# Single substitutions in a minibinder against a DUF4864 domain-containing protein

The target was a DUF4864 domain-containing protein from Alphaproteobacteria.

Target sequence: MQKINSFLKYSLIILFLSFKVEASVLSDKDEGDIINVVKLQLEAFQQDDFETAYSFASPIIKQIFKNADEFKRMVKSGYQAVYRPKSVNFGPVELIDGVPVLIVYLVDPDGIFVTATYTMQKQDNGEWLINGCILNKAVSDEI

Starting binder sequence: DDDDDDELANELAWRFFSFFARVLSNPDPTKEELKEALEKMKELEKHADPPFAGPFERAIDILEEYIKKLEKQ

Here is the predicted structure of the unmutated complex.
Amino acid sequence: MQKINSFLKYSLIILFLSFKVEASVLSDKDEGDIINVVKLQLEAFQQDDFETAYSFASPIIKQIFKNADEFKRMVKSGYQAVYRPKSVNFGPVELIDGVPVLIVYLVDPDGIFVTATYTMQKQDNGEWLINGCILNKAVSDEI
Amino acid sequence: DDDDDDELANELAWRFFSFFARVLSNPDPTKEELKEALEKMKELEKHADPPFAGPFERAIDILEEYIKKLEKQ
């Protein structure tokens, strides 16, 4: 049991790192589906529905955060701009080095502009999941 | 004082998962890039408070195993 679970975890990492061909050309449907997944996760955070929010995370993110409670704690502690944004504006869906990326322009609870870069991953069943989120604050020099 | 600690913890989490997300988004990372990310993640882990300690450890373990697989190639 333990050996099988460990093997599947590493197999998923390898699988994700080699996924690329269909991502080199994104359709209008792909763009819409990507935006919708992120929109639904942001809405789930607004409702404190962390089971639904967690369901949009990719398998590798679920290996890191064992359950929705762990995911919740990280989001509330480290990702306030996506947990309780004052403003959300969806930007472009782009391919960056063959990886589908959605840019979202946010204002965090303190009024700071934040750009969220979501890395997206298409599953074998055609479903899009969130494979990562990098937050970049518009930094006033806070030395 | 607790507010200052919360801001630091948020920044550490952001830095940690930013490095990891870059690894996940790179289809052909160099071994040097992965080792650099790993070292930065381990440095951030030294300052980890709950709730981040478990997730940081698991992310680091995943990256270490990936680097080991690349070294065998």

All structures and outcomes described here were computed, and none was measured in an experiment.

## Round 1: E57D

E57D, in helix 3 of the binder, left predicted binding unchanged. Neither the glutamate nor the shorter aspartate made lasting contact with the target. The modelled pose moved, but the substitution kept the negative charge and had no direct interaction to disturb. The starting design remained the parent.

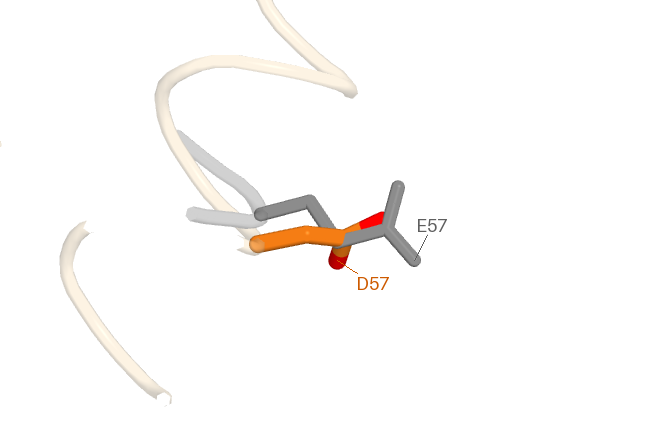
Close-up of E57D, with the old side chain in gray and the new one in orange; target residues, blue in these close-ups, are too distant to appear here. Throughout, dashed lines are the polar contacts of just the one model drawn; the text goes by what most predictions agree on, which may be fewer bonds.

## Round 2: A59L

A59L, also in helix 3, was expected to reduce affinity. In the parent, the methyl group of A59 lay against target I64, whereas the leucine variant could not be placed on the target with confidence. Leucine is chemically suited to an isoleucine neighbor, so the likely difficulty was its size in a closely fitted spot. Alanine was retained.

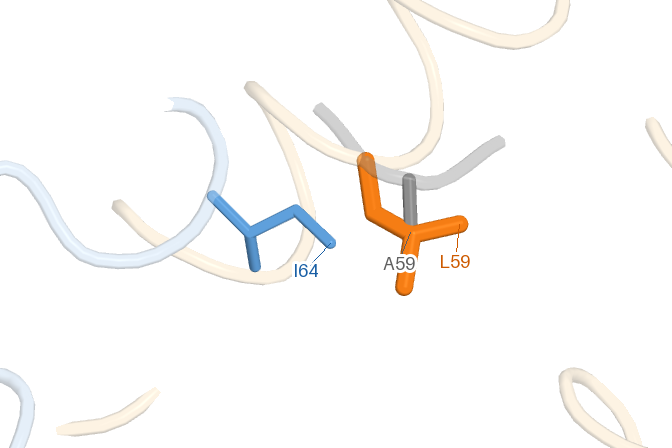
A59L and target residue I64.

## Round 3: F52L

The binder loop substitution F52L scored level with the parent. F52 rested on target M74, and leucine preserved that contact in a shifted pose. An aliphatic side chain could apparently cover the methionine about as well as an aromatic ring. The substitution was not carried forward.

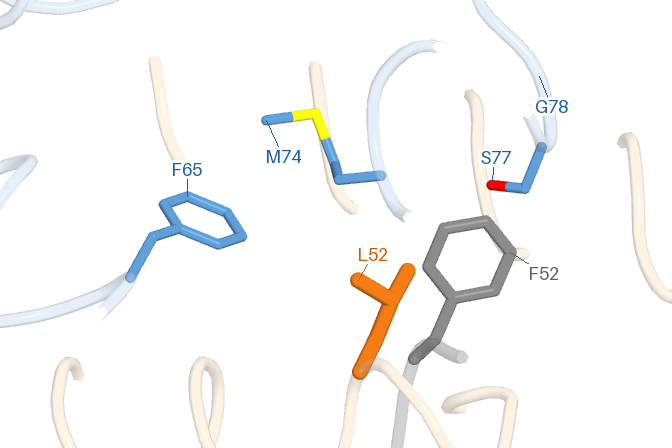
F52L with target residues F65, M74, S77 and G78.

## Round 4: P51E

With P51E, in the same loop, predicted binding was improved. Both the proline and the glutamate lay against target R73, although the pose changed. Glutamate brought a negative charge next to the positive arginine and removed proline's restriction on the loop backbone. Either effect could have helped, but no salt bridge was identified at this stage, so the electrostatic explanation was only an inference. The P51E variant became the parent.

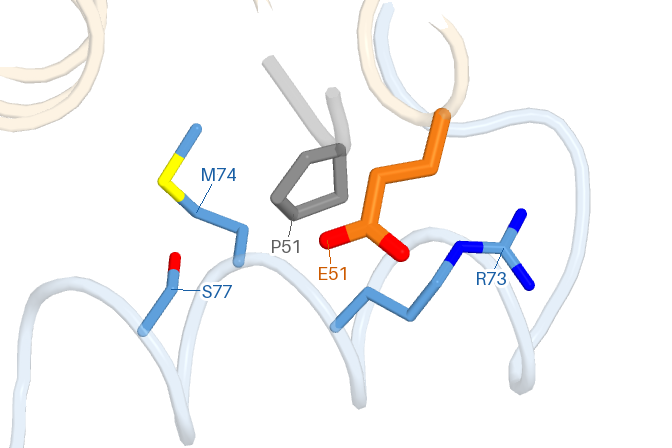
P51E with target residues R73, M74 and S77.

## Round 5: W14Q

W14Q, in helix 1 of the binder, was expected to leave affinity about the same. The tryptophan contacted target G78, Y79 and L135. In a shifted pose, glutamine still reached G78 and L135 but no longer met Y79. The large indole ring therefore seemed dispensable in this parent, perhaps because glutamine was long enough to cover part of the same surface. W14 was kept.

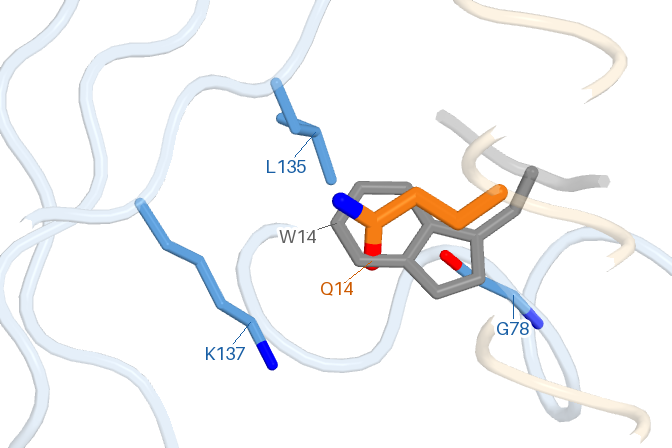
W14Q with target residues G78, L135 and K137, the old binder overlaid on the new pose.

## Round 6: R58Y

The helix 3 substitution R58Y scored far below the parent. R58 formed hydrogen bonds to the backbone of target Q63 and I64 and a salt bridge with target E70. It also lay along target K66, despite their like charges. No reliable binding pose emerged with tyrosine. Its rigid, uncharged ring can neither form a salt bridge nor donate several hydrogen bonds as arginine does, which probably accounted for the loss. The variant was discarded.

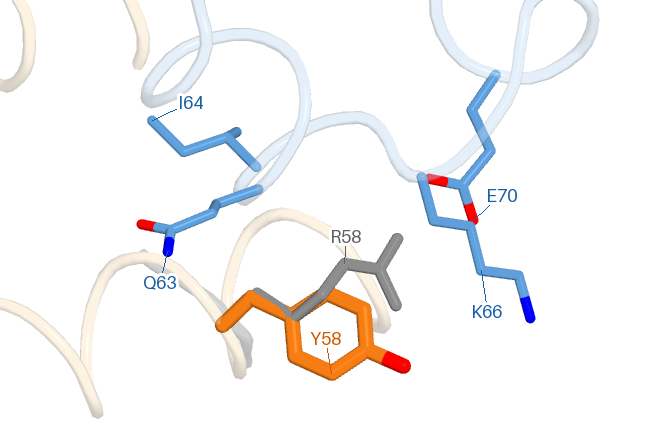
R58Y overlaid on the parent's pose, with target residues Q63, I64, K66 and E70.

## Round 7: A21S

Predicted binding was unchanged by A21S in helix 1. In the parent, A21 only grazed target I61, N131 and G132, while serine settled against target I134. The added hydroxyl gained no hydrogen bond to the target, and its small size may explain why it was tolerated beside a hydrophobic residue. The parent was retained.

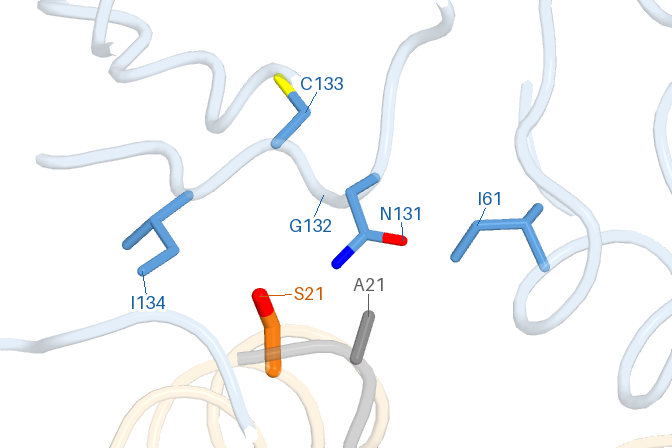
A21S with target residues I61, N131, G132, C133 and I134.

## Round 8: P55R

P55R, in helix 3, was expected to give a much weaker binder. The compact proline ring sat against target F65 and E70, and the arginine variant had no dependable placement on the target. Although E70 might seem a natural partner for arginine, it was already paired with binder R58. A long, charged side chain may have crowded that pair and fitted poorly against F65. Proline was kept.

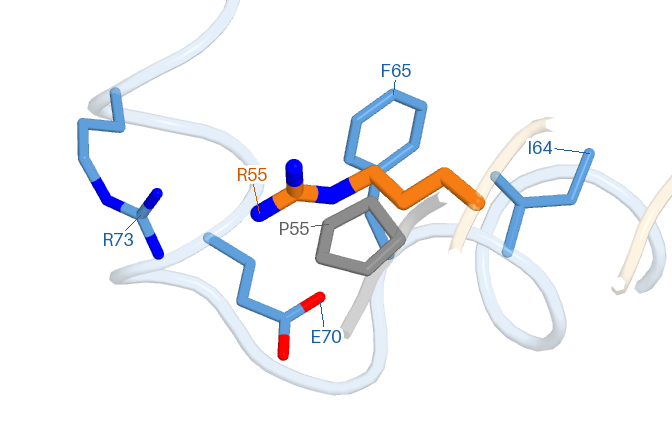
P55R with target residues I64, F65, E70 and R73.

## Round 9: F52M

F52M, in the binder loop, scored about the same as the parent. In this parent, F52 touched target R73 as well as M74, and methionine kept only the M74 contact. As the pose shifted, binder S18 gained a hydrogen bond to the backbone of target L135, and binder A21 came to rest on target G132. These changes brought no net predicted benefit. As with leucine, a sizeable hydrophobic group on M74 appeared sufficient, and the parent stayed in place.

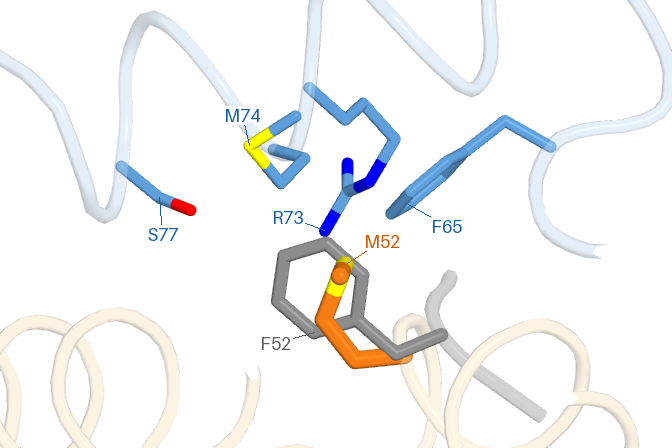
F52M with target residues F65, R73, M74 and S77.

## Round 10: R58E

Reversing the charge in helix 3 with R58E greatly reduced predicted binding. The parent's arginine had engaged target E70 and the backbone of Q63 and I64, but the glutamate variant yielded no trustworthy pose. An acid could in principle have paired with nearby target K66. However, it would also repel E70 and could not donate hydrogen bonds to backbone carbonyls, and these costs presumably dominated. The substitution was rejected.

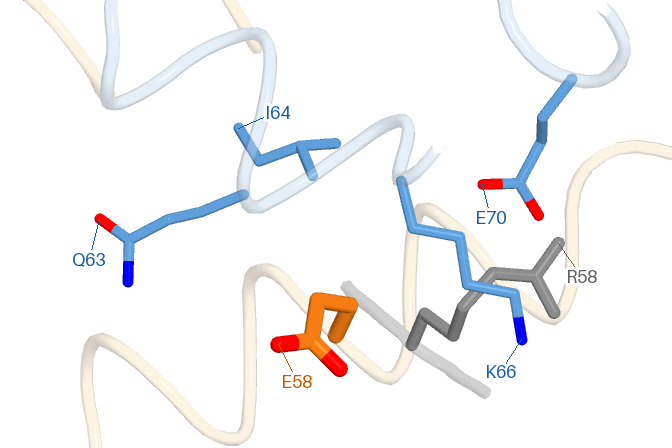
R58E with target residues Q63, I64, K66 and E70.

## Round 11: P55I

The helix 3 variant P55I was expected to be a weaker binder than the parent. Isoleucine maintained proline's contacts with target F65 and E70 and also reached target I64. The pose moved, however, and binder E51 and F52 both lost contact with target R73. The added hydrophobic contact thus seemed to come at the neighboring loop's expense. Together with the arginine result, this suggested that the position suited proline's compact shape or its backbone constraint, and P55 was retained.

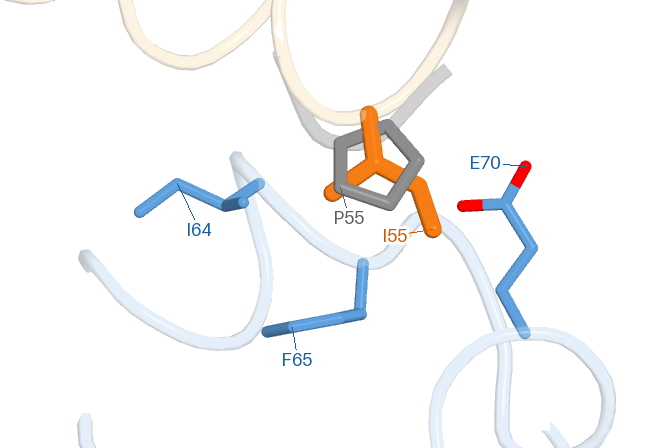
P55I with target residues I64, F65 and E70, the old binder overlaid on the new pose.

## Round 12: F52W

Enlarging the loop residue with F52W made no appreciable difference to predicted binding. Phenylalanine had contacted target R73 and M74, whereas tryptophan, in an altered pose, contacted M74 and S77. The site evidently had room for a larger ring without rewarding it, and contact with M74 was again the shared feature. The parent was unchanged.

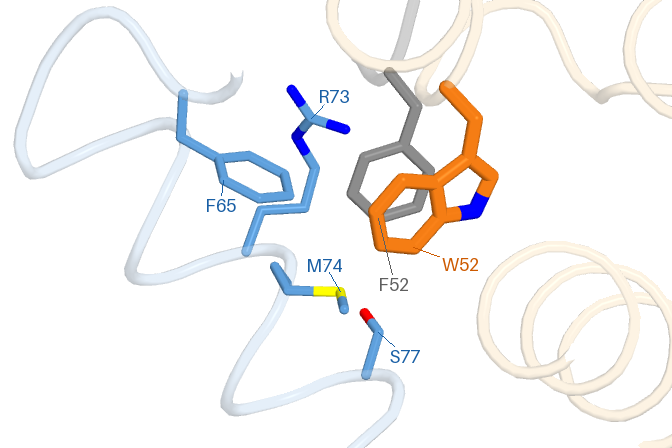
F52W with target residues F65, R73, M74 and S77.

## Round 13: F52V

F52V, at the same loop position, scored below the parent. Valine gave up phenylalanine's contact with target R73 and only brushed M74. Elsewhere, binder A13 came against M74, while binder W14 lost target G78. Because leucine, methionine and tryptophan had all reached M74 at no predicted cost, the simplest explanation was that valine was too short to cover it. F52 was kept.

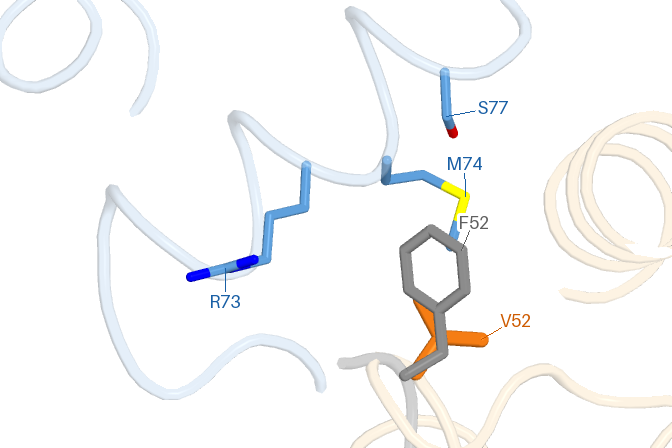
F52V with target residues R73, M74 and S77.

## Round 14: R58D

R58D, in helix 3, was expected to reduce affinity sharply. The arginine's salt bridge to target E70 and its hydrogen bonds to the target backbone gave way to a complex that could not be modelled with confidence. Aspartate shares glutamate's charge and has even less reach. The large losses with tyrosine and both acids pointed to a need for a long, positively charged hydrogen-bond donor, and R58 remained.

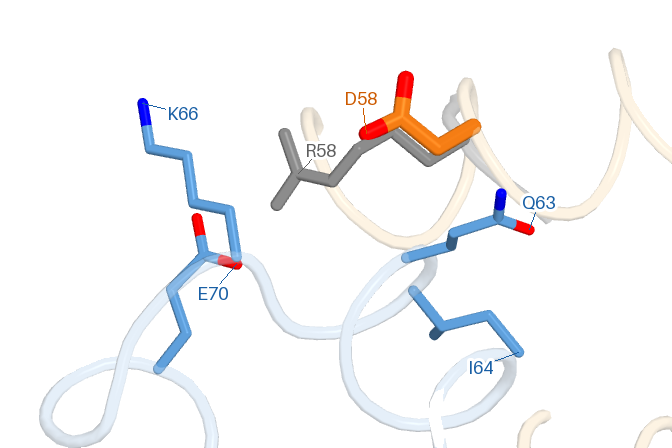
R58D overlaid on the parent's pose, with target residues Q63, I64, K66 and E70.

## Round 15: S25T

S25T, in helix 1, scored on a par with the parent. Serine made only glancing contact with target N131, whereas threonine, with its extra methyl group, lay against target T119. This small contact, probably peripheral to the main interface, did not alter predicted affinity, and the substitution was not adopted.

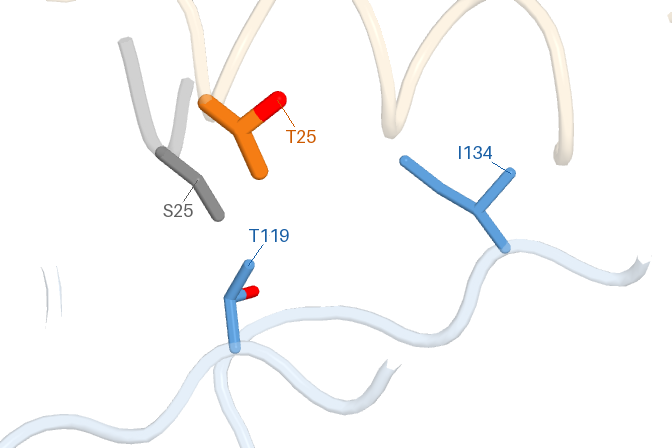
S25T with target residues T119 and I134, the old binder overlaid on the new pose.

## Round 16: A13I

A13I, in helix 1, was expected to enhance affinity greatly. A13 had no persistent contact with the target in the parent, but isoleucine reached target S77 and G78. Glycine has no side chain, so a branched hydrophobic group can approach the backbone closely there, and isoleucine probably filled space that alanine had left empty.

Other contacts formed along the same helix: binder W14 met target K137, binder F17 met target Y79, and binder S18 formed a hydrogen bond to the backbone of target L135. In helix 3, P55 lost contact with target E70. The gain may therefore have reflected better seating of helix 1 as a whole. The S18 bond alone was an unlikely explanation, since it had also appeared with F52M without benefit. A13I was carried forward.

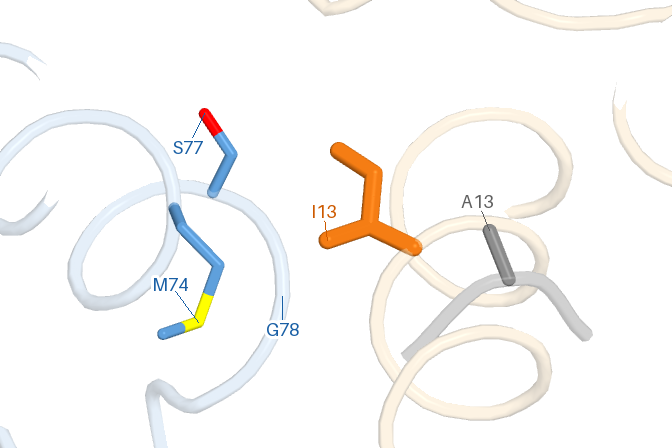
A13I with target residues M74, S77 and G78, the old binder overlaid on the new pose.

## Final design

The best design combined P51E and A13I. It scored far above the starting design, and its interface was predicted with confidence. In this complex, binder E51 formed a salt bridge with target R73, consistent with the charge pairing inferred in round 4.

Final binder sequence: DDDDDDELANELIWRFFSFFARVLSNPDPTKEELKEALEKMKELEKHADPEFAGPFERAIDILEEYIKKLEKQ

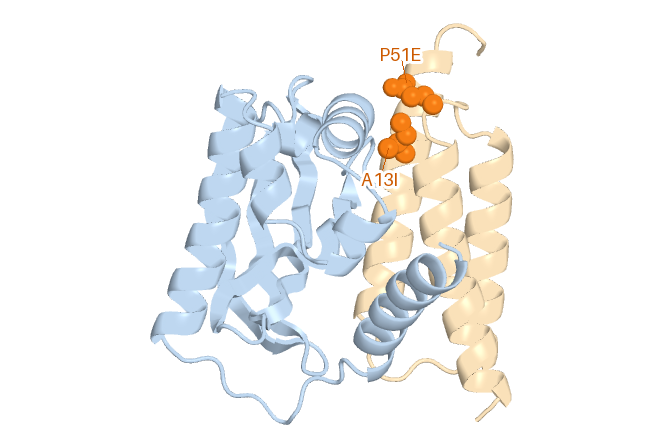
The final complex, with the target in pale blue, the binder in pale orange and the substituted side chains, I13 and E51, as orange spheres.

## What the predictions favor at this target

The predictions favored a hydrophobic binder surface with specifically placed charges. In the final model, binder F17 contacted target I64, F65, M74 and Y79, while binder F20, L24 and I62 covered the patch formed by target I60 and I64. Binder N10 and S18 supplied hydrogen bonds to the target's S77 backbone and to Y79 and L135, respectively. None of these binder positions was varied, so their importance was inferred from contacts alone.

Among the positions tested, the predictions favored isoleucine over alanine at binder position 13, against target S77 and G78, and glutamate over proline at 51, beside target R73. Position 58 called for arginine, which linked target E70 and the backbone around I64. Position 52 needed a hydrophobic side chain long enough to cover target M74, with phenylalanine, leucine, methionine and tryptophan all comparable. Proline at 55 and alanine at 59 were preferred against target F65 and I64, respectively. Positions 14, 21, 25 and 57 tolerated the substitutions tried without gaining from them.

The changes to avoid, according to the predictions, were an acid or tyrosine at binder position 58, a side chain as short as valine at 52, and added bulk at 55 or 59, even when that bulk was hydrophobic.